# Reshaping an antibody against a cellobiose-specific PTS IIB component

The starting design is an antibody Fv modelled against the cellobiose-specific IIB component of a phosphotransferase system (PTS) from Bacillota.

Target: MKILLVCAAGMSTSLVAESMQDALSEAEKDWVISAEPSEQFHEVVSEYDVVLLGPQVRFKKDEFQEIAGVNIPVAVINTMDYGRCRGDHILQAAKELYKNKALGART

Starting design: VH: QVQLVQSGPEVKKPGASVKVSCKASGYTFTDYDISWVRQAPGQGLEWLGWISPKDGGTNYAQKFQGRVTMTTDTSTSTASMELRSLRSDDTAVYYCARDVNYSDDDDDDDDDDDIYPWGQGTLVTVSS VL: DIQMTQSPVSLSASVGDRVTITCRASQSKVLALNWYQQKPGRAPKLLIYYYDILPTGGPSRFSGRGSETEFSLTISSLQPEDFATYYCQQTSRYSSTFGQGTKLEIK

Backbone model:
């Protein structure tokens, strides 16, 4: 699975991305977790399966969901999980988003 | 209405332990972390740690590592902080505070207290 | 733990003044930075979270900015109710720390 983290310009989500990477199981070690500034979103989004937004860009959720289309779910990272760098919780949320999209696509 | 109600003031001798409780209401207790913060008389704010009611996970400030234990009881929506081996410089008001959650699910909440509520504080006095 | 150095420690100002308070982090691993207002005998009140987000209903004269290691809170036009003590709080991967506070007094 390929997961895109989106942040505001000049902000870093690299610690969150690293924490998520550390939470990957052995079967998931080839998954891709990338952090990009919001200005790059439209250029890169088609490469990913799931998009997670940092709290500072939460107001762009509907705009970014429209750009991503129906096959790439976009959600805001839980504010406590982001502020506590809980990569395992954030990773689990990404998995649920992807699972729910796949179920909806079948029906 | 979101509320955090703390236990009453405590007077302890050096070397004792104290346990401060924080009962939460008005929200889903397991959805939010609880932080513990203290303030000595005339001093600034000092973070002790946080606990996640969802999984019991904790992080403690390095200064309190080994002296503090934070727990939750989800059946009573209560967070607790125990500080051991008390010293006179542990005299402070101890606060519990719910962490901020300003996701899309909470966009319609106009009350500032609902966004980041603090308990009323618990004075712990340590004297010989 | 990341140390937060807040300046100035105290400040005298008049109603209508523009006031800026700064916090500097000892390391660049800050994931969230909050600002609080505290009046005597009361619990702290959240003003700004995640660097620059004003809670819904918060006074628009408060603004936050900063990145990496340098952060500031600005009050664009000081009101009588703004005389209080202000704290920054950083959150990193495993811990949080407060600045030492800035007491804002009427001139």
């Amino acid at each position: 699975m390929k997961i895109l983290l989106v942040c505001a310009a000049g902000m870093s989500t690299s610690l969150v991305a690293e924490s998520m990477q550390d939470a990957l199981s052995e079967a998931e070690k080839d998954w891709v977790i990338s952090a990009e500034p919001s200005e790059q979103f439209h250029e890169v989004v088609s490469e990913y399966d799931v998009v997670l937004l940092g709290p500072q860009v939460r107001f762009k959720k509907d705009e970014f969901q429209e750009i991503a289309g129906v096959n790439i779910p976009v959600a805001v990272i839980n504010t406590m999980d982001y502020g506590r760098c809980r990569g395992d919780h954030i990773l689990q949320a990404a998995k649920e988003l992807y699972k729910n999209k796949a179920l909806g696509a079948r029906t | 209405q979101v509320q955090l109600v703390q236990s009453g003031p405590e007077v302890k001798k050096p070397g004792a332990s104290v346990k401060v409780s924080c009962k939460a209401s008005g929200y889903t207790f397991t959805d939010y972390d609880i932080s513990w913060v203290r303030q000595a008389p005339g001093q600034g704010l000092e973070w002790l740690g946080w606990i996640s009611p969802k999984d019991g996970g904790t992080n403690y400030a390095q200064k309190f590592q080994g002296r503090v234990t934070m727990t939750t009881d989800t059946s009573t929506s209560t967070a607790s902080m125990e500080l051991r081996s008390l010293r006179s410089d542990d005299t402070a008001v101890y606060y519990c505070a719910r962490d901020v959650n300003y996701s899309d699910d909470d966009d319609d909440d106009d009350d500032d207290d609902d966004i980041y509520p603090w308990g009323q504080g618990t004075l712990v006095t340590v004297s010989s | 733990d990341i140390q937060m150095t807040q300046s100035p420690v105290s400040l005298s100002a008049s109603v209508g003044d523009r006031v800026t308070i700064t916090c500097r982090a000892s390391q660049s691993k800050v994931l969230a930075l909050n600002w609080y207002q505290q009046k005597p005998g009361r619990a702290p009140k959240l003003l700004i979270y995640y660097y620059d987000i004003l809670p819904t209903g918060g006074p628009s004269r408060f603004s936050g900015r900063g990145s990496e290691t340098e952060f500031s809170l600005t009050i664009s036009s000081l009101q009588p109710e703004d005389f209080a003590t202000y704290y920054c709080q950083q959150t990193s991967r495993y811990s949080s720390t407060f600045g030492q506070g800035t007491k804002l007094e009427i001139k």

The prefixes H: and L: mark the binder's heavy and light chains, each numbered sequentially; unprefixed residues belong to the target. All structures and binding effects here are computed and would need confirming by experiment.

H:Asp33, H:Ser35, H:Trp50 and H:Asp99 surround Arg84, while the third heavy-chain loop reaches Thr79, Met80 and Arg58. The light chain rests against Pro55, Gln56, Tyr82 and Cys85, among others. Each mutant is made from the working design, the best so far, and compared with it.

## H:S52D + H:G57A + H:D99E + H:V100A

Problem: H:Ser52 grazes Arg86, H:Gly57 has no stable contact, H:Asp99 meets Met80 and pairs with Arg84, and the H:Val100 backbone hydrogen-bonds to Thr79. Are these substitutions neutral for binding?

Solution: No, they are predicted to be beneficial, and all four are kept. H:Asp52 and H:Asp55 form salt bridges with Arg86, replacing that of H:Asp33. The longer H:Glu99 adds packing against Arg84, while both alanines make only light contact. A closer acidic surround for the arginines may explain the gain.

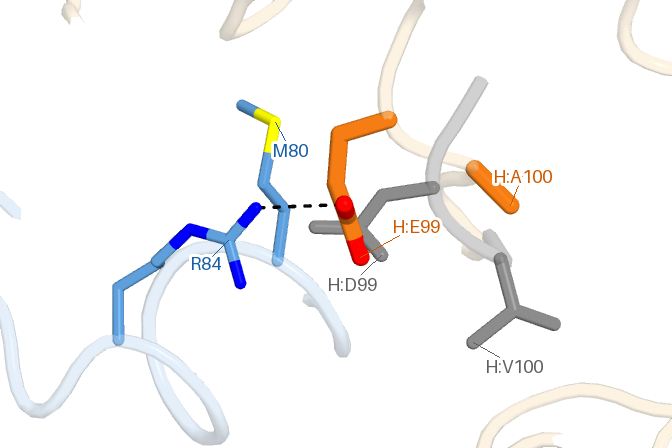
H:D99E + H:V100A beside Met80 and Arg84, with old side chains gray, new ones orange and target residues blue. The close-ups each come from a single predicted structure, whose polar contacts are dashed; some don't hold up in repeat predictions, and the text doesn't count them.

## H:N101S + L:Y51T

Problem: H:Asn101 lies against Asn78 and Met80 and hydrogen-bonds to Thr79 and the Met80 backbone. L:Tyr51 rests on Gln56. Does this mutant improve, impair or maintain binding?

Solution: It likely impairs binding severely. H:Ser101 only brushes Thr79, and L:Thr51 only brushes Gln56. The smaller side chains probably cannot reach far enough to keep the hydrogen bonds and packing.

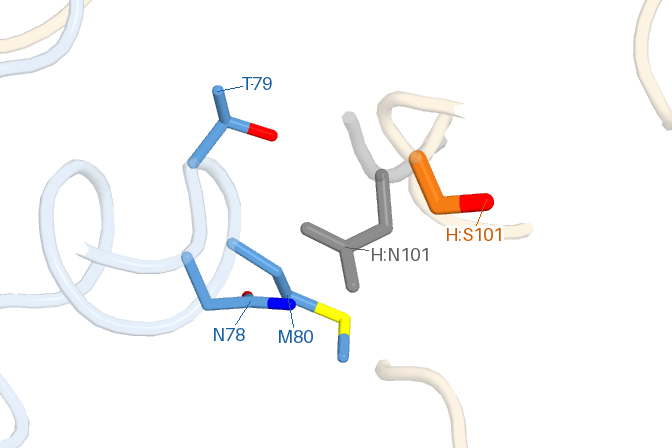
H:N101S beside Asn78, Thr79 and Met80.

## H:E99D + H:N101D + L:L33V

Problem: H:Glu99 engages Met80 and Arg84, H:Asn101 holds Asn78 through Met80, and L:Leu33 has no lasting contact. How does this mutant change binding?

Solution: It sharply erodes predicted binding. No reliable bound arrangement emerges, so contacts cannot explain the loss. One possibility is that aspartate lacks the hydrogen-bond donor that the H:Asn101 amide offers the target backbone.

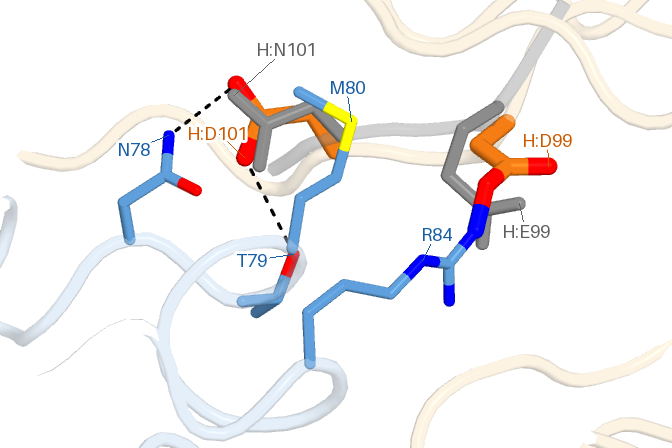
H:E99D + H:N101D with Asn78, Thr79, Met80 and Arg84.

## H:D31K + H:T58K

Problem: H:Asp31 skims Met80, and H:Thr58 has no regular partner on the target. Do two lysines strengthen binding?

Solution: Yes, modelled binding strengthens, and both join the working design. Neither gains a contact, so the cause is unclear. They might temper the negative charge of the aspartate-rich heavy chain.

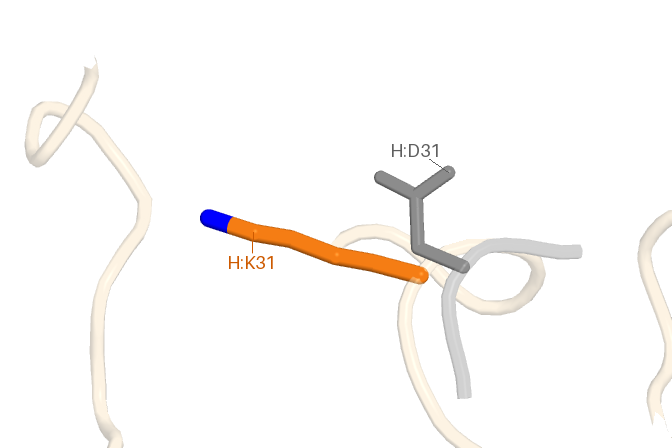
H:D31K, with no target residue near enough to draw.

## H:E99D + L:Y51F + L:T91S

Problem: H:Glu99 presses on Met80 and Arg84, L:Tyr51 meets Gln56, and L:Thr91 grazes Gly83 and Arg84. What is this mutant likely to do to binding?

Solution: Likely little or nothing, so the working design stays. H:Asp99 keeps the Arg84 salt bridge but loses packing, and the other two keep their contacts. The L:Tyr51 hydroxyl appears dispensable, although opposing effects could cancel here.

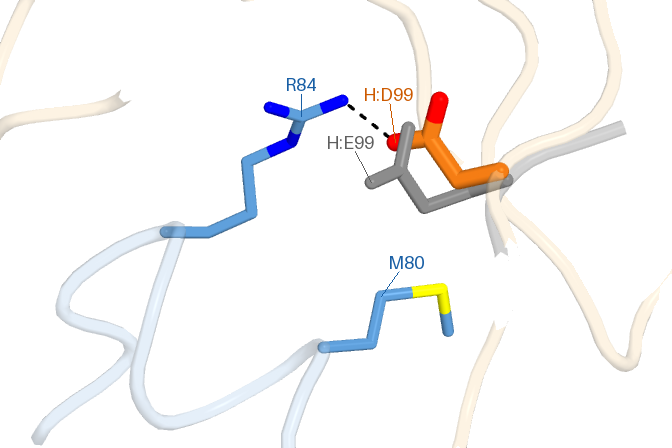
H:E99D beside Met80 and Arg84.

## H:D33E + H:A57V + L:L31Y

Problem: H:Asp33 touches Met80 and pairs with Arg84, H:Ala57 brushes Arg86, and L:Leu31 nestles among Ser12, Gly83 and Cys85. Does enlarging all three give the target a stronger partner?

Solution: No, a far weaker one is predicted. H:Glu33, H:Val57 and L:Tyr31 add packing on Arg84, Arg86 and Leu15, respectively. However, H:Ser35 loses its hydrogen bond to Arg84, H:Glu99 leaves Met80, and L:Lys29 leaves Leu15. The extra bulk may displace well-seated neighbours.

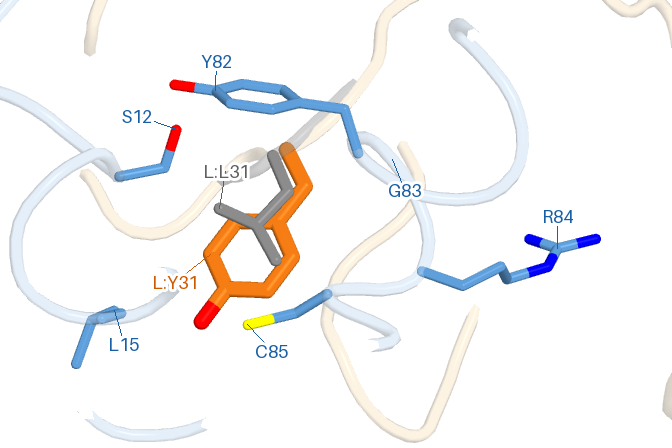
L:L31Y among Ser12, Leu15, Tyr82, Gly83, Arg84 and Cys85.

## H:S103A + L:Y49G

Problem: H:Ser103 lightly touches Asn78, as framework residue L:Tyr49 does Thr79. Does trimming them improve, impair or maintain binding?

Solution: It likely impairs binding. H:Ala103 picks up Val76, but L:Gly49 has no stable contact, L:Tyr50 loses Pro55 and Gln56, and H:Asn101 loses its bond to the Met80 backbone. The removed ring may have braced the neighbouring loop.

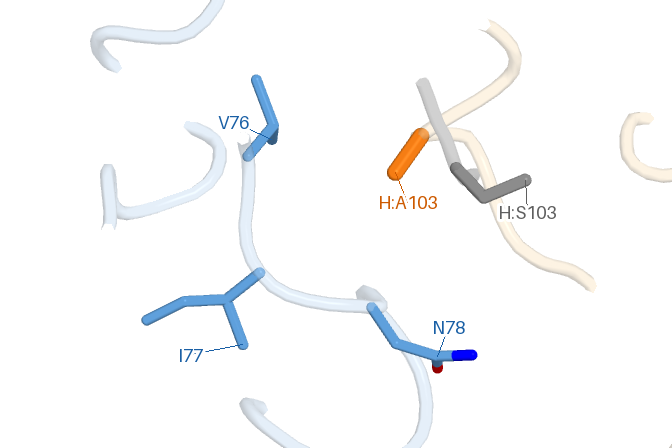
H:S103A beside Val76, Ile77 and Asn78.

## H:A100I + H:Y102D

Problem: H:Ala100 grazes Thr79 and Met80. H:Tyr102 lies against Arg58 and Thr79, with backbone hydrogen bonds to the latter. How do these substitutions change binding?

Solution: They erode computed binding. Both new residues make only glancing contact, and H:Asn101 trades its Thr79 hydrogen bonds for one to Asn78. Losing the ring, adding a branched side chain, or both may unseat the loop.

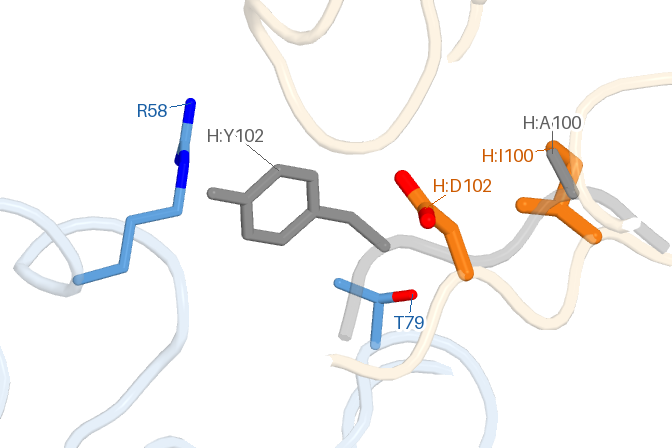
H:A100I + H:Y102D beside Arg58 and Thr79.

## H:D104N + L:I53F

Problem: H:Asp104 touches Val76 and forms a salt bridge with Lys61, while L:Ile53 leans on Arg58. Does this mutant strengthen binding?

Solution: No, binding is expected to weaken. Uncharged H:Asn104 keeps Val76 but loses Lys61. L:Phe53 spreads over Pro55, Arg58 and Thr79, while H:Tyr102 loses Arg58 and L:Tyr50 loses Gln56. Both the missing charge and crowding could contribute.

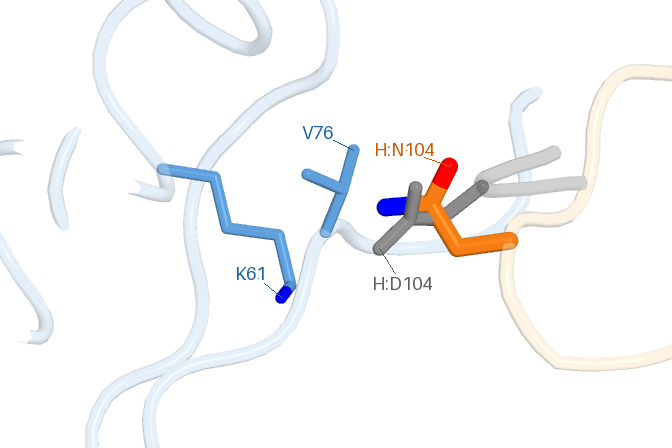
H:D104N beside Lys61 and Val76.

## H:K31N + H:Y102F

Problem: H:Lys31 skims Met80, and H:Tyr102 engages Arg58 and Thr79. What are these substitutions likely to do to binding?

Solution: Likely diminish it. Both new residues keep the old contacts, though L:Tyr50 slips off Gln56. The contacts explain little here; the lysine's charge or the tyrosine's hydroxyl may matter indirectly.

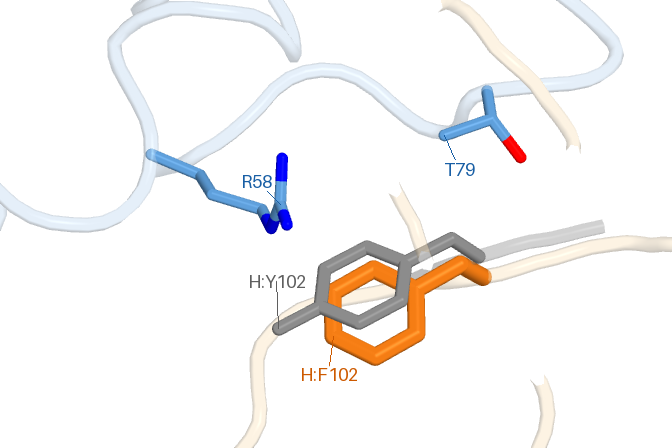
H:Y102F beside Arg58 and Thr79.

## H:Y116A + L:K29Y + L:Y51F

Problem: H:Tyr116 has no lasting contact, L:Lys29 lies on Leu15, and L:Tyr51 meets Gln56. Is this mutant a stronger partner than the working design?

Solution: Yes, it is predicted to be stronger, and all three substitutions carry forward. L:Tyr29 covers Met11 as well as Leu15, L:Phe51 keeps Gln56, and H:Ala116 gains no contact. A ring plausibly suits that hydrophobic pair better than lysine, though this substitution is not tested alone.

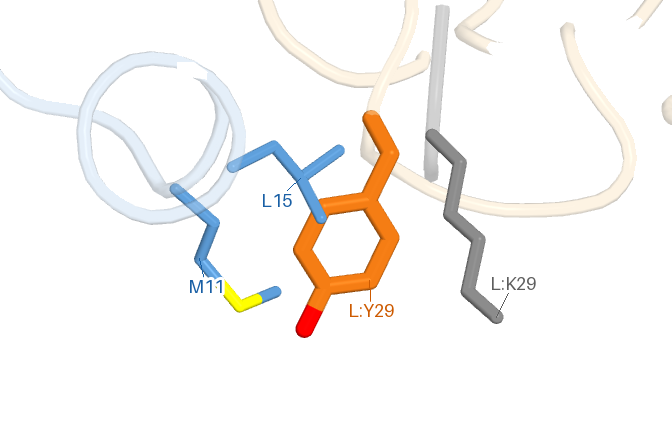
L:K29Y beside Met11 and Leu15.

## L:Y50N + L:R93Y

Problem: L:Tyr50 spans Pro55, Gln56, Thr79 and Tyr82. L:Arg93 forms salt bridges with Glu18 and Asp22 and touches Ser19 and Cys85. Does replacing them improve, impair or maintain binding?

Solution: It likely impairs binding. The binder shifts, with L:Asn50 hydrogen-bonding to Arg58 and Thr79, and L:Tyr93 to Tyr82 and the Ser12 backbone. These bonds apparently cannot repay the lost salt bridges and broad aromatic contact.

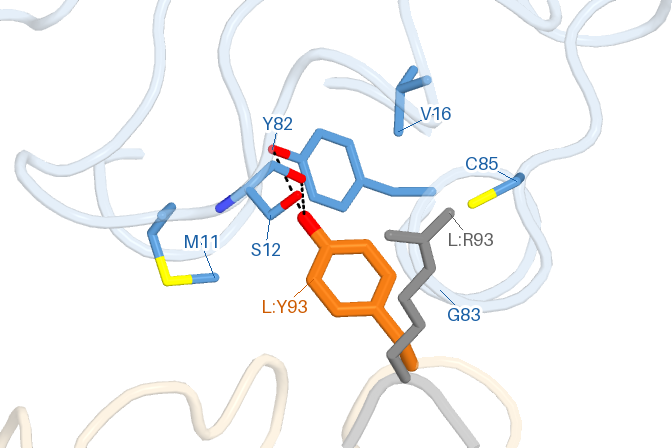
L:R93Y near Met11, Ser12, Val16, Tyr82, Gly83 and Cys85, with the old binder overlaid on the new pose.

## L:Y29W + L:Y49Q

Problem: L:Tyr29 covers Met11 and Leu15, and L:Tyr49 brushes Thr79. Do these substitutions strengthen binding?

Solution: No, modelled binding gets weaker. L:Trp29 keeps only Leu15, while L:Gln49 gains a hydrogen bond to Thr79. Tryptophan may fit the patch less well, or the framework may need its tyrosine for support.

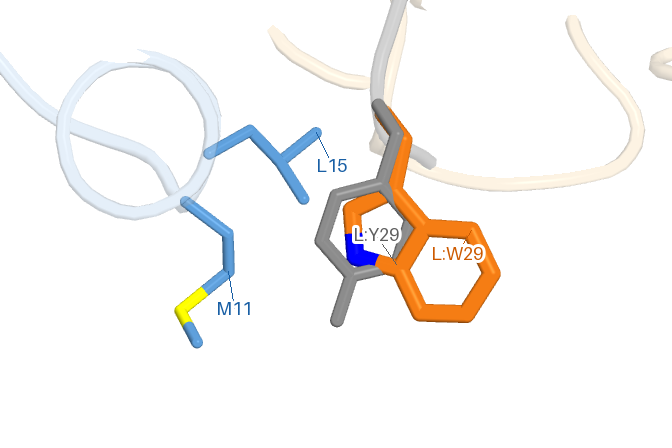
L:Y29W beside Met11 and Leu15.

## H:K31S + H:E99D + H:Y102V

Problem: H:Lys31 grazes Met80, H:Glu99 holds Met80 and Arg84, and H:Tyr102 rests on Arg58 and Thr79. How does shrinking all three change binding?

Solution: It greatly erodes predicted binding. H:Ser31 still grazes Met80 and H:Asp99 keeps the salt bridge, but H:Val102 retains only a backbone hydrogen bond to Thr79. H:Asn101 also loosens its hold on Asn78 and Thr79. Since H:E99D appears in a neutral mutant too, the lost ring or lysine seems the likelier cause.

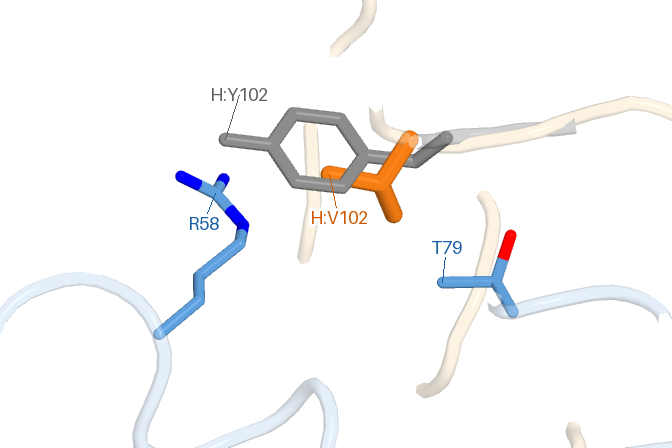
H:Y102V beside Arg58 and Thr79.

## What this target wants from a binder

The best design carries H:D31K + H:S52D + H:G57A + H:T58K + H:D99E + H:V100A + H:Y116A + L:K29Y + L:Y51F. Its interface is confidently modelled, and it is predicted to bind far better than the starting design.

Final design: VH: QVQLVQSGPEVKKPGASVKVSCKASGYTFTKYDISWVRQAPGQGLEWLGWIDPKDGAKNYAQKFQGRVTMTTDTSTSTASMELRSLRSDDTAVYYCAREANYSDDDDDDDDDDDIAPWGQGTLVTVSS VL: DIQMTQSPVSLSASVGDRVTITCRASQSYVLALNWYQQKPGRAPKLLIYYFDILPTGGPSRFSGRGSETEFSLTISSLQPEDFATYYCQQTSRYSSTFGQGTKLEIK

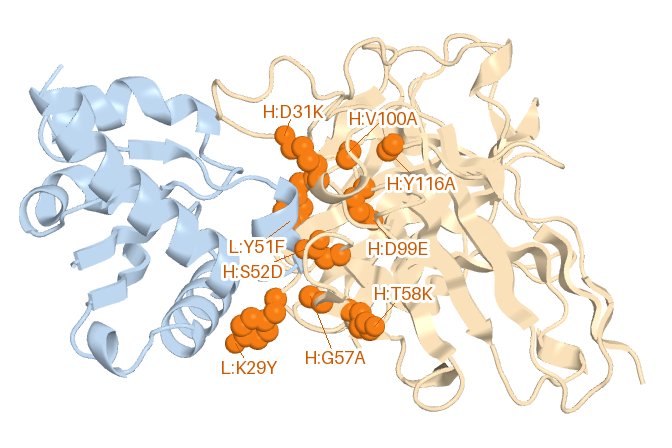
The whole final complex, with the target pale blue, the binder pale orange and side chains that differ from the start as orange spheres.

The predictions favor acids facing the target's basic residues: H:Asp33 and H:Glu99 at Arg84, H:Asp52 and H:Asp55 at Arg86, H:Asp104 at Lys61, and L:Asp52 at Arg58. L:Arg93 supplies a positive charge for Glu18 and Asp22.

Around Thr79, they favor the amide of H:Asn101 and the rings of H:Tyr102 and L:Tyr50. Tyrosine at L:29 appears to suit Met11 and Leu15, while either phenylalanine or tyrosine at L:51 covers Gln56.

Because the substitutions come in groups, each preference is an inference. The predictions argue against extra bulk at H:33, L:31 and L:53, against removing paired charges, and against replacing H:Asn101, H:Tyr102 or L:Tyr49. A new contact seems worth little when neighbouring residues lose theirs.